# Mutations in a helical minibinder against a Desulfobulbales ACT domain-containing protein

A phenylalanine lay on the strand face of the target, an ACT domain-containing protein from Desulfobulbales, amid aliphatic side chains bordered by charged ones. A 68-residue minibinder was modelled across this face. All structures and binding effects described here were computed, not measured.

Target sequence: MKSNFITTIYGSVFPGIIKSLAETTRSLGGEWLTSKVIKLDGQFAAIMNVVVEEQLEQRLKSSLTEKYPTLHFVYAPASVPLRAATKTINLVVDCIDRPGLTGDLSNILANLDICVEDMECKRFAMDGIGDTVFSARLTLAVPEAADSEIIAGEIEAMSEDVRVHVM

Starting binder sequence: SPERRRALVDRVHDLLLVAEEWRRSGDEEAFLAGVRYLAKEFERRLGPAAERVAEQIQRYAIREQEAQ

Co-folded model of the target and the binder:
Amino acid sequence: MKSNFITTIYGSVFPGIIKSLAETTRSLGGEWLTSKVIKLDGQFAAIMNVVVEEQLEQRLKSSLTEKYPTLHFVYAPASVPLRAATKTINLVVDCIDRPGLTGDLSNILANLDICVEDMECKRFAMDGIGDTVFSARLTLAVPEAADSEIIAGEIEAMSEDVRVHVM
Amino acid sequence: SPERRRALVDRVHDLLLVAEEWRRSGDEEAFLAGVRYLAKEFERRLGPAAERVAEQIQRYAIREQEAQ
């Protein structure tokens, strides 16, 4: 009987970390189904769905901890998705950075009942101008019938200096 | 001024889209040509600081490509 669970992994990056984790998991009878991996400023984080024979689950978990003492592992049961059929859209949002900006963006998305699956932010400070540009790449899960241009328009309405591009 | 801020955002937005296209296509020559064109247009509208923004975006795109 198969066990299906979510593991969250984080810690300091080292060479070959993704390959090492994948090979070790497979060697212990586990299989990655879905995964998201992030590296940021020398830190590693990943969330992955793992399937393994039920009798091997504890051995897999123990062996991962033993082999990677500098990584931290958190486990959760796998869940059935709450939303019906959805699609993914990708947006780029650019605007002048200001206090409350990300809160306003989050409120707009929440009011549209949109799940943010990924958000990558950068700030570009402008020497000699005094303004900073906030840039975000968003991956959104939206209903199949949703119109991406309508969603982009809602975000652009946040202020006069907001520019949105649907990828 | 609101007009200047909008012009700044528009120029950065366009540069980031050029960088995104490079990330997907791998066409470095088209990327560099686009960055040069936009940097000249931005300098005319925003002054010398716009060239530094184009350089920041170029370096960002290179780091993203090196990461994956």
């Amino acid at each position: 009987m198969k066990s299906n669970f979510i593991t969250t992994i984080y810690g300091s990056v080292f060479p070959g970390i993704i390959k090492s984790l994948a090979e070790t998991t497979r060697s212990l009878g586990g299989e990655w189904l879905t995964s998201k991996v992030i590296k940021l400023d020398g830190q590693f984080a990943a969330i992955m769905n793992v399937v393994v024979e039920e009798q091997l689950e504890q051995r897999l978990k123990s062996s991962l901890t033993e082999k990677y003492p500098t990584l931290h592992f958190v486990y959760a049961p796998a869940s059935v998705p709450l939303r019906a059929a959805t699609k993914t859209i990708n947006l780029v949002v650019d605007c002048i950075d200001r206090p409350g900006l990300t809160g306003d963006l989050s409120n707009i998305l929440a009011n549209l009942d949109i799940c943010v699956e990924d958000m990558e932010c950068k700030r570009f400070a402008m020497d000699g101008i005094g303004d900073t540009v906030f840039s975000a790449r968003l991956t959104l899960a939206v209903p199949e019938a949703a119109d991406s241009e309508i969603i982009a328009g809602e975000i652009e309405a946040m202020s006069e200096d907001v520019r949105v591009h649907v990828m | 001024s609101p007009e200047r801020r909008r012009a700044l955002v528009d120029r950065v937005h366009d540069l980031l889209l050029v960088a995104e296209e490079w990330r997907r296509s791998g066409d470095e020559e088209a990327f560099l040509a686009g960055v040069r064109y936009l940097a000249k247009e931005f300098e005319r509208r925003l002054g010398p600081a716009a060239e530094r923004v184009a350089e920041q975006i170029q370096r960002y795109a290179i780091r993203e490509q090196e990461a994956q």

Binder helix 1 ran along target Asp94, Ile96, Val133 and Arg163, while helix 3 covered target Phe124 and Met126. Each design was made from, and compared with, the best so far, termed the incumbent.

## Val12Tyr

With Val12Tyr, the predicted affinity of the binder for the target fell sharply. Val12, in helix 1, had packed against target Val133, whereas the tyrosine design could not be placed confidently. The aromatic ring was probably too bulky for this position.

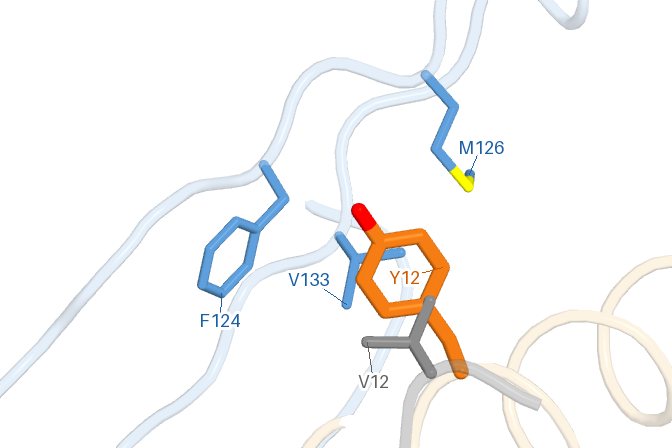
Val12Tyr near target Phe124, Met126 and Val133, with the old side chain gray, the new one orange and target residues blue. In every panel, a dashed line is a polar contact in that particular model; the text goes by what most predictions agree on, which may be fewer bonds.

## Arg52Ala and Gln56Ala

In predicted binding, the Arg52Ala/Gln56Ala design was impaired, and its pose was uncertain. In helix 3, Arg52 had formed a salt bridge with target Asp127, and Gln56 had grazed target Phe124 and Ala125. Losing the charge pair may have mattered, but neither mutation was tested alone.

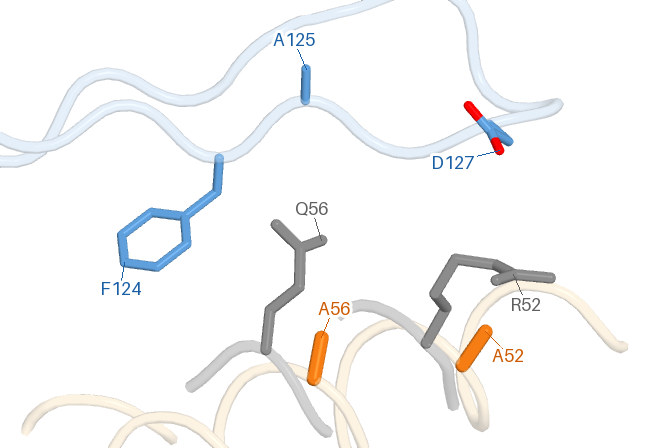
Arg52Ala and Gln56Ala near target Phe124, Ala125 and Asp127.

## Val12Phe and Arg23Asp

Set against the incumbent, Val12Phe/Arg23Asp was predicted to be a much weaker binder, with no reliable pose. Aspartate could in principle have relieved repulsion between binder Arg23 and target Arg137. However, a ring again replaced the valine facing target Val133, consistent with crowding there, although the effects were not separated.

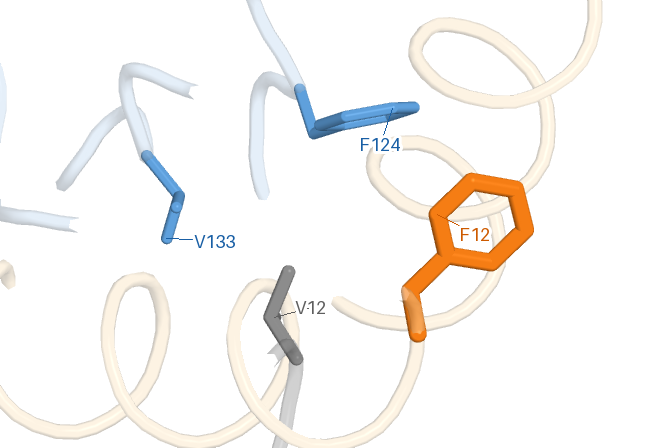
Val12Phe, overlaid on the incumbent's pose, near target Phe124 and Val133.

## Arg5Gln

For this binder, Arg5Gln helped predicted binding, and the design became the incumbent. Arg5, early in helix 1, had packed against target Ile96 and Asp131 and formed a salt bridge with the latter. Glutamine kept only the Ile96 contact, and the bridge from binder Arg6 to target Glu160 also lapsed. These contact changes did not explain the gain.

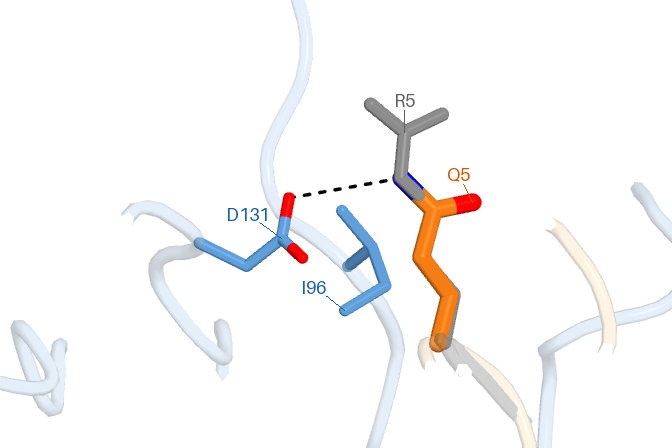
Arg5Gln near target Ile96 and Asp131.

## Arg4Trp and Leu16Phe

With Arg4Trp and Leu16Phe, computed affinity dropped steeply and the binding mode became uncertain. Binder Arg4 had only brushed target Ile129, while Leu16 had packed against target Phe124. The phenylalanine may have overfilled an occupied space, but the tryptophan could also have contributed.

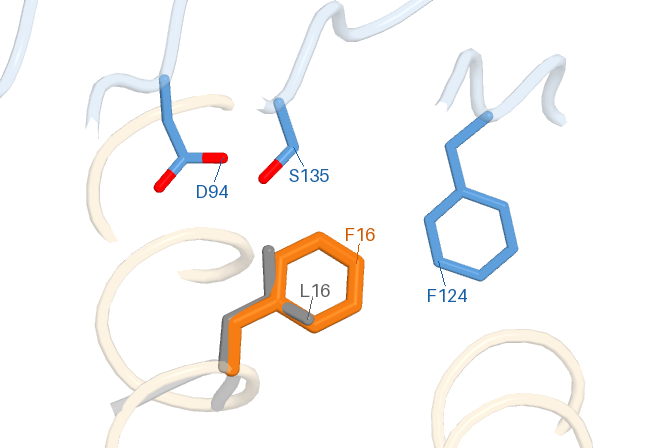
Leu16Phe near target Asp94, Phe124 and Ser135.

## Gln5Asn and Glu20Lys

Modelled binding of the Gln5Asn/Glu20Lys design was severely impaired, and no dependable pose emerged. Asparagine shortened the side chain that reached target Ile96. Binder Glu20 had paired with target Arg137 and packed against Met167, so lysine would have exchanged attraction for repulsion, a plausible but unisolated cause.

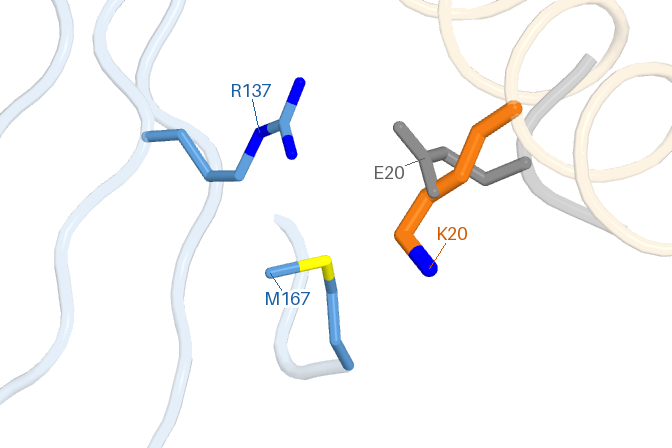
Glu20Lys near target Arg137 and Met167.

## His13Ser

The His13Ser design was expected to bind far more weakly than the incumbent. His13, midway along helix 1, had hydrogen-bonded to target Asp94 and packed against Asp94, Arg163, Val164 and His165. The serine design could not be positioned reliably, and so short a side chain probably could not span these strands.

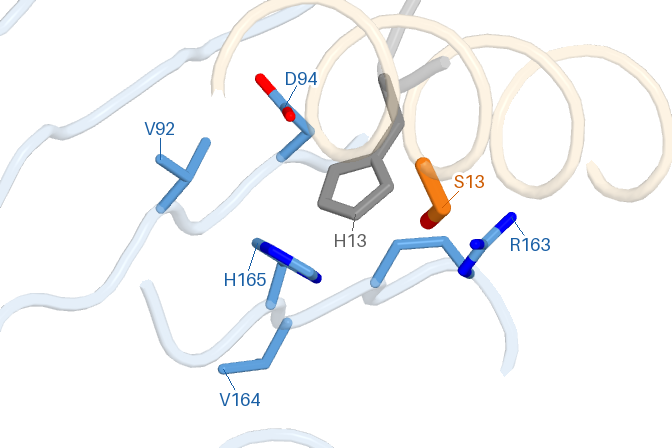
His13Ser, overlaid on the incumbent's pose, near target Val92, Asp94, Arg163, Val164 and His165.

## Arg4Asp

Arg4Asp greatly hindered predicted binding and left the pose in doubt. The marginal contact between binder Arg4 and target Ile129 did not account for so large an effect. Charge reversal near an acidic part of the target was one possible cause.

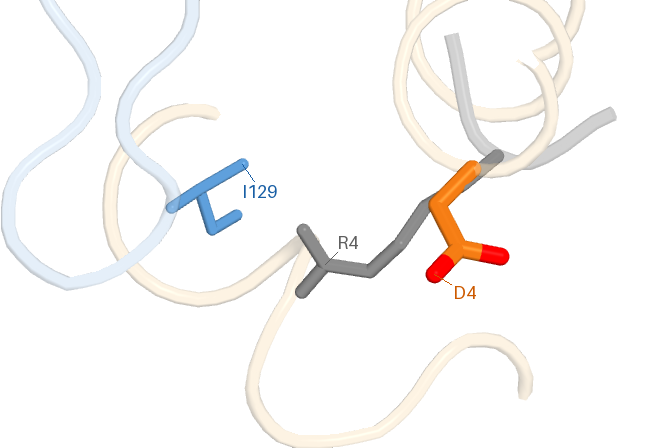
Arg4Asp, overlaid on the incumbent's pose, near target Ile129.

## Arg6His

With Arg6His, predicted affinity fell markedly, and no convincing pose was found. Binder Arg6 made only glancing contact with target Glu160 in the incumbent, so direct contacts explained little. The shorter, mostly neutral histidine may have weakened longer-range attraction to this acidic loop.

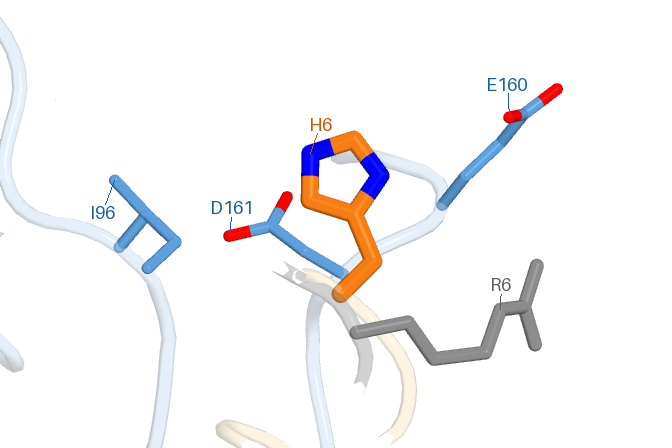
Arg6His, overlaid on the incumbent's pose, near target Ile96, Glu160 and Asp161.

## His13Ser and Lys40Arg

In computed binding, His13Ser/Lys40Arg was heavily impaired, with an unresolved pose. Lys40, in binder helix 2, had made no persistent target contact. Its conservative replacement evidently did not offset removal of the histidine facing target Asp94, which had been costly alone.

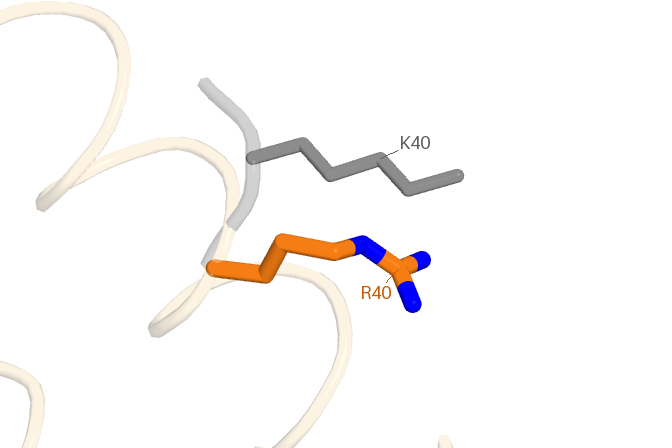
Lys40Arg, overlaid on the incumbent's pose, with no target residue close enough to draw.

## Arg4Glu and Asp10Asn

Compared with the incumbent, Arg4Glu/Asp10Asn was predicted to be a weaker binder, of uncertain placement. Neutral asparagine could not reproduce the salt bridge from binder Asp10 to target Arg163, and glutamate reversed the charge near target Ile129. Either could have contributed, and the contacts did not explain why the loss was milder than with Arg4Asp.

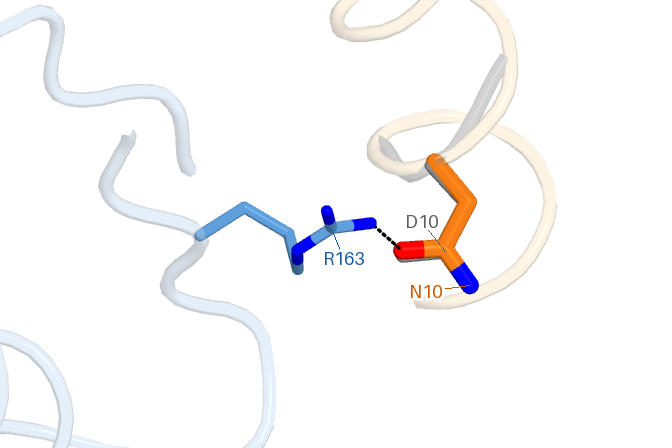
Asp10Asn near target Arg163.

## Leu8Glu and Glu64Asp

Together, Leu8Glu and Glu64Asp strongly hindered modelled binding and yielded no trustworthy pose. Binder Leu8 had packed against target Met126 and Val133, a nonpolar patch where burying a carboxylate would probably be costly. Glu64Asp shortened a helix 3 side chain near target Glu120 but retained the like charge. Their effects were not separated.

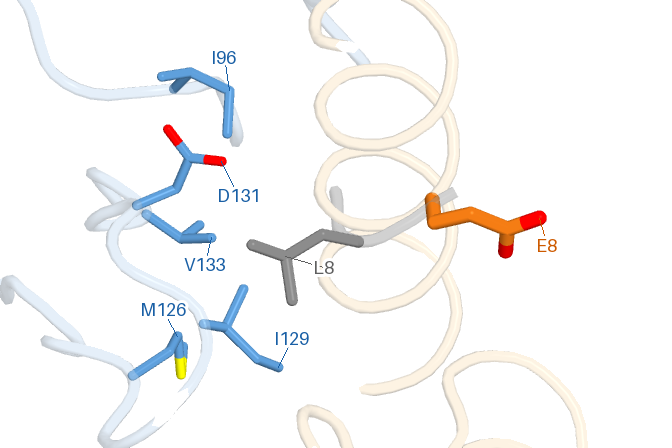
Leu8Glu, overlaid on the incumbent's pose, near target Ile96, Met126, Ile129, Asp131 and Val133.

## Pro2Arg and Arg11Met

With Pro2Arg and Arg11Met, predicted affinity rose substantially, and this design became the incumbent, retaining Gln5. Pro2 had made no lasting target contact, whereas Arg2 formed a salt bridge with target Glu160. Position 11 lacked steady contact before and after.

Elsewhere, binder Arg6 regained its bridge to Glu160, and binder Gln56 packed against target Met126 and hydrogen-bonded to the Asp127 backbone. Binder Arg23 no longer lay close to target Arg137. Better charge pairing at the acidic loop was a plausible explanation, but neither mutation could be credited individually.

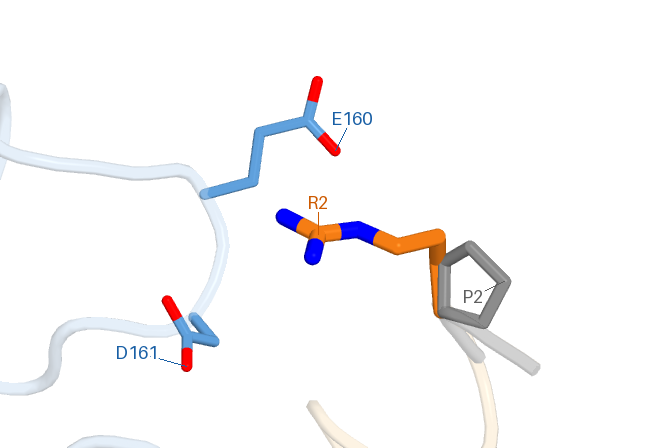
Pro2Arg near target Glu160 and Asp161.

## Arg2Asn and His13Ala

Predicted binding of Arg2Asn/His13Ala was greatly impaired, and its pose was unreliable. Asparagine removed the charge paired with target Glu160. Alanine removed the ring that hydrogen-bonded to target Asp94 and now also touched Val92. The loss resembled that with His13Ser, though both mutations may have contributed.

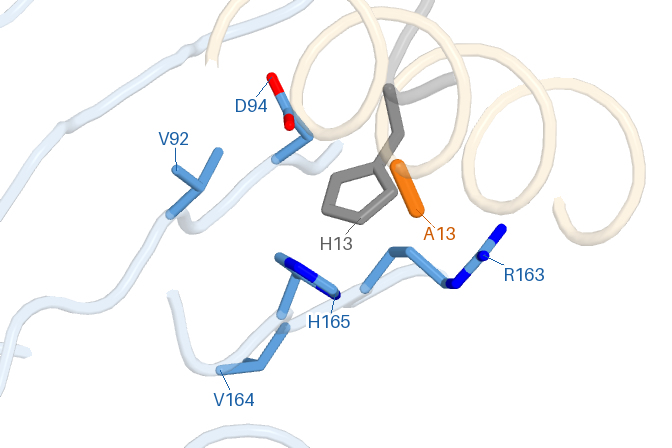
His13Ala, overlaid on the incumbent's pose, near target Val92, Asp94, Arg163, Val164 and His165.

## Val9Ala

The Val9Ala design was computed to be a far weaker binder than the incumbent. Binder Val9 had packed against target Asp94, Cys95 and Ile96, whereas alanine reached only Cys95. Binder Arg6 also lost its bridge to target Glu160. Removing the valine's methyl groups probably loosened the seating of helix 1.

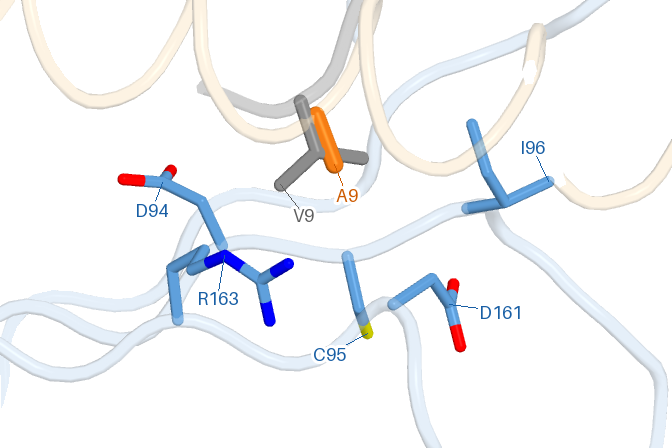
Val9Ala near target Asp94, Cys95, Ile96, Asp161 and Arg163.

## Arg6Glu and His13Ser

For this binder, Arg6Glu with His13Ser severely hindered predicted binding and gave no credible pose. Glutamate placed a like charge where binder Arg6 had paired with target Glu160, and serine again removed the ring facing target Asp94. Because His13Ser alone had been damaging, the cost of the charge reversal remained unknown.

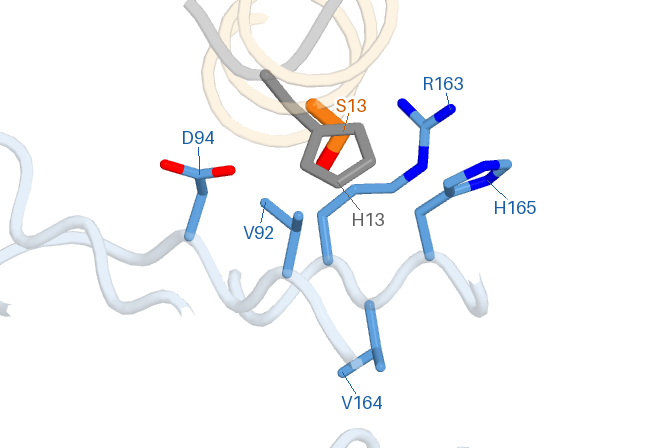
His13Ser, overlaid on the incumbent's pose, near target Val92, Asp94, Arg163, Val164 and His165.

## Final design and target preferences

The best design carried Pro2Arg, Arg5Gln and Arg11Met. It had a confidently modelled interface and was predicted to bind far better than the starting binder.

Final binder sequence: SRERQRALVDMVHDLLLVAEEWRRSGDEEAFLAGVRYLAKEFERRLGPAAERVAEQIQRYAIREQEAQ

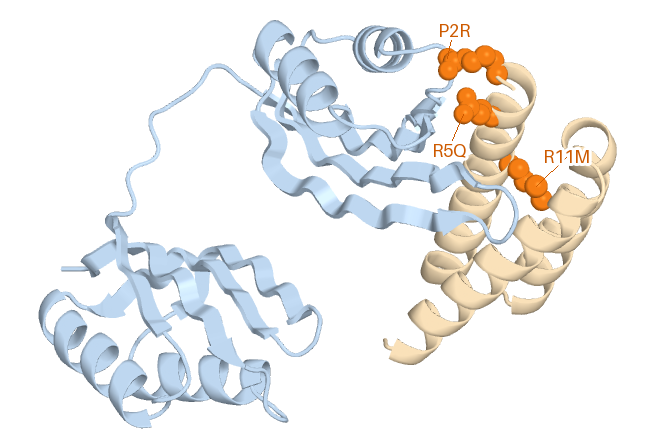
The final complex, with the target pale blue, the binder pale orange and side chains differing from the start as orange spheres.

The predictions favored a closely fitted helix 1, with histidine at binder position 13 against target Asp94, and valines at 9 and 12 against target Ile96 and Val133, respectively. Leu8 and Leu16 covered target Met126 and Phe124, although they were mutated only in combination. In helix 3, the untested Val53, Ile57 and Tyr60 covered the same hydrophobic patch, and Gln56 hydrogen-bonded to the target backbone.

Around this core, the predictions favored complementary charge: binder arginines at 2 and 6 for target Glu160, aspartates at 10 and 14 for Arg163, and glutamate at 20 for Arg137. Only Arg6 among these was probed alone. Not every salt bridge was needed, since glutamine was preferred to arginine at binder position 5.

The clearest changes to avoid were shrinking binder Val9 or His13, an aromatic ring at 12, aspartate at 4 and histidine at 6. Paired mutations also argued, less firmly, against a carboxylate at 8, added bulk at 16 and a positive charge at 20.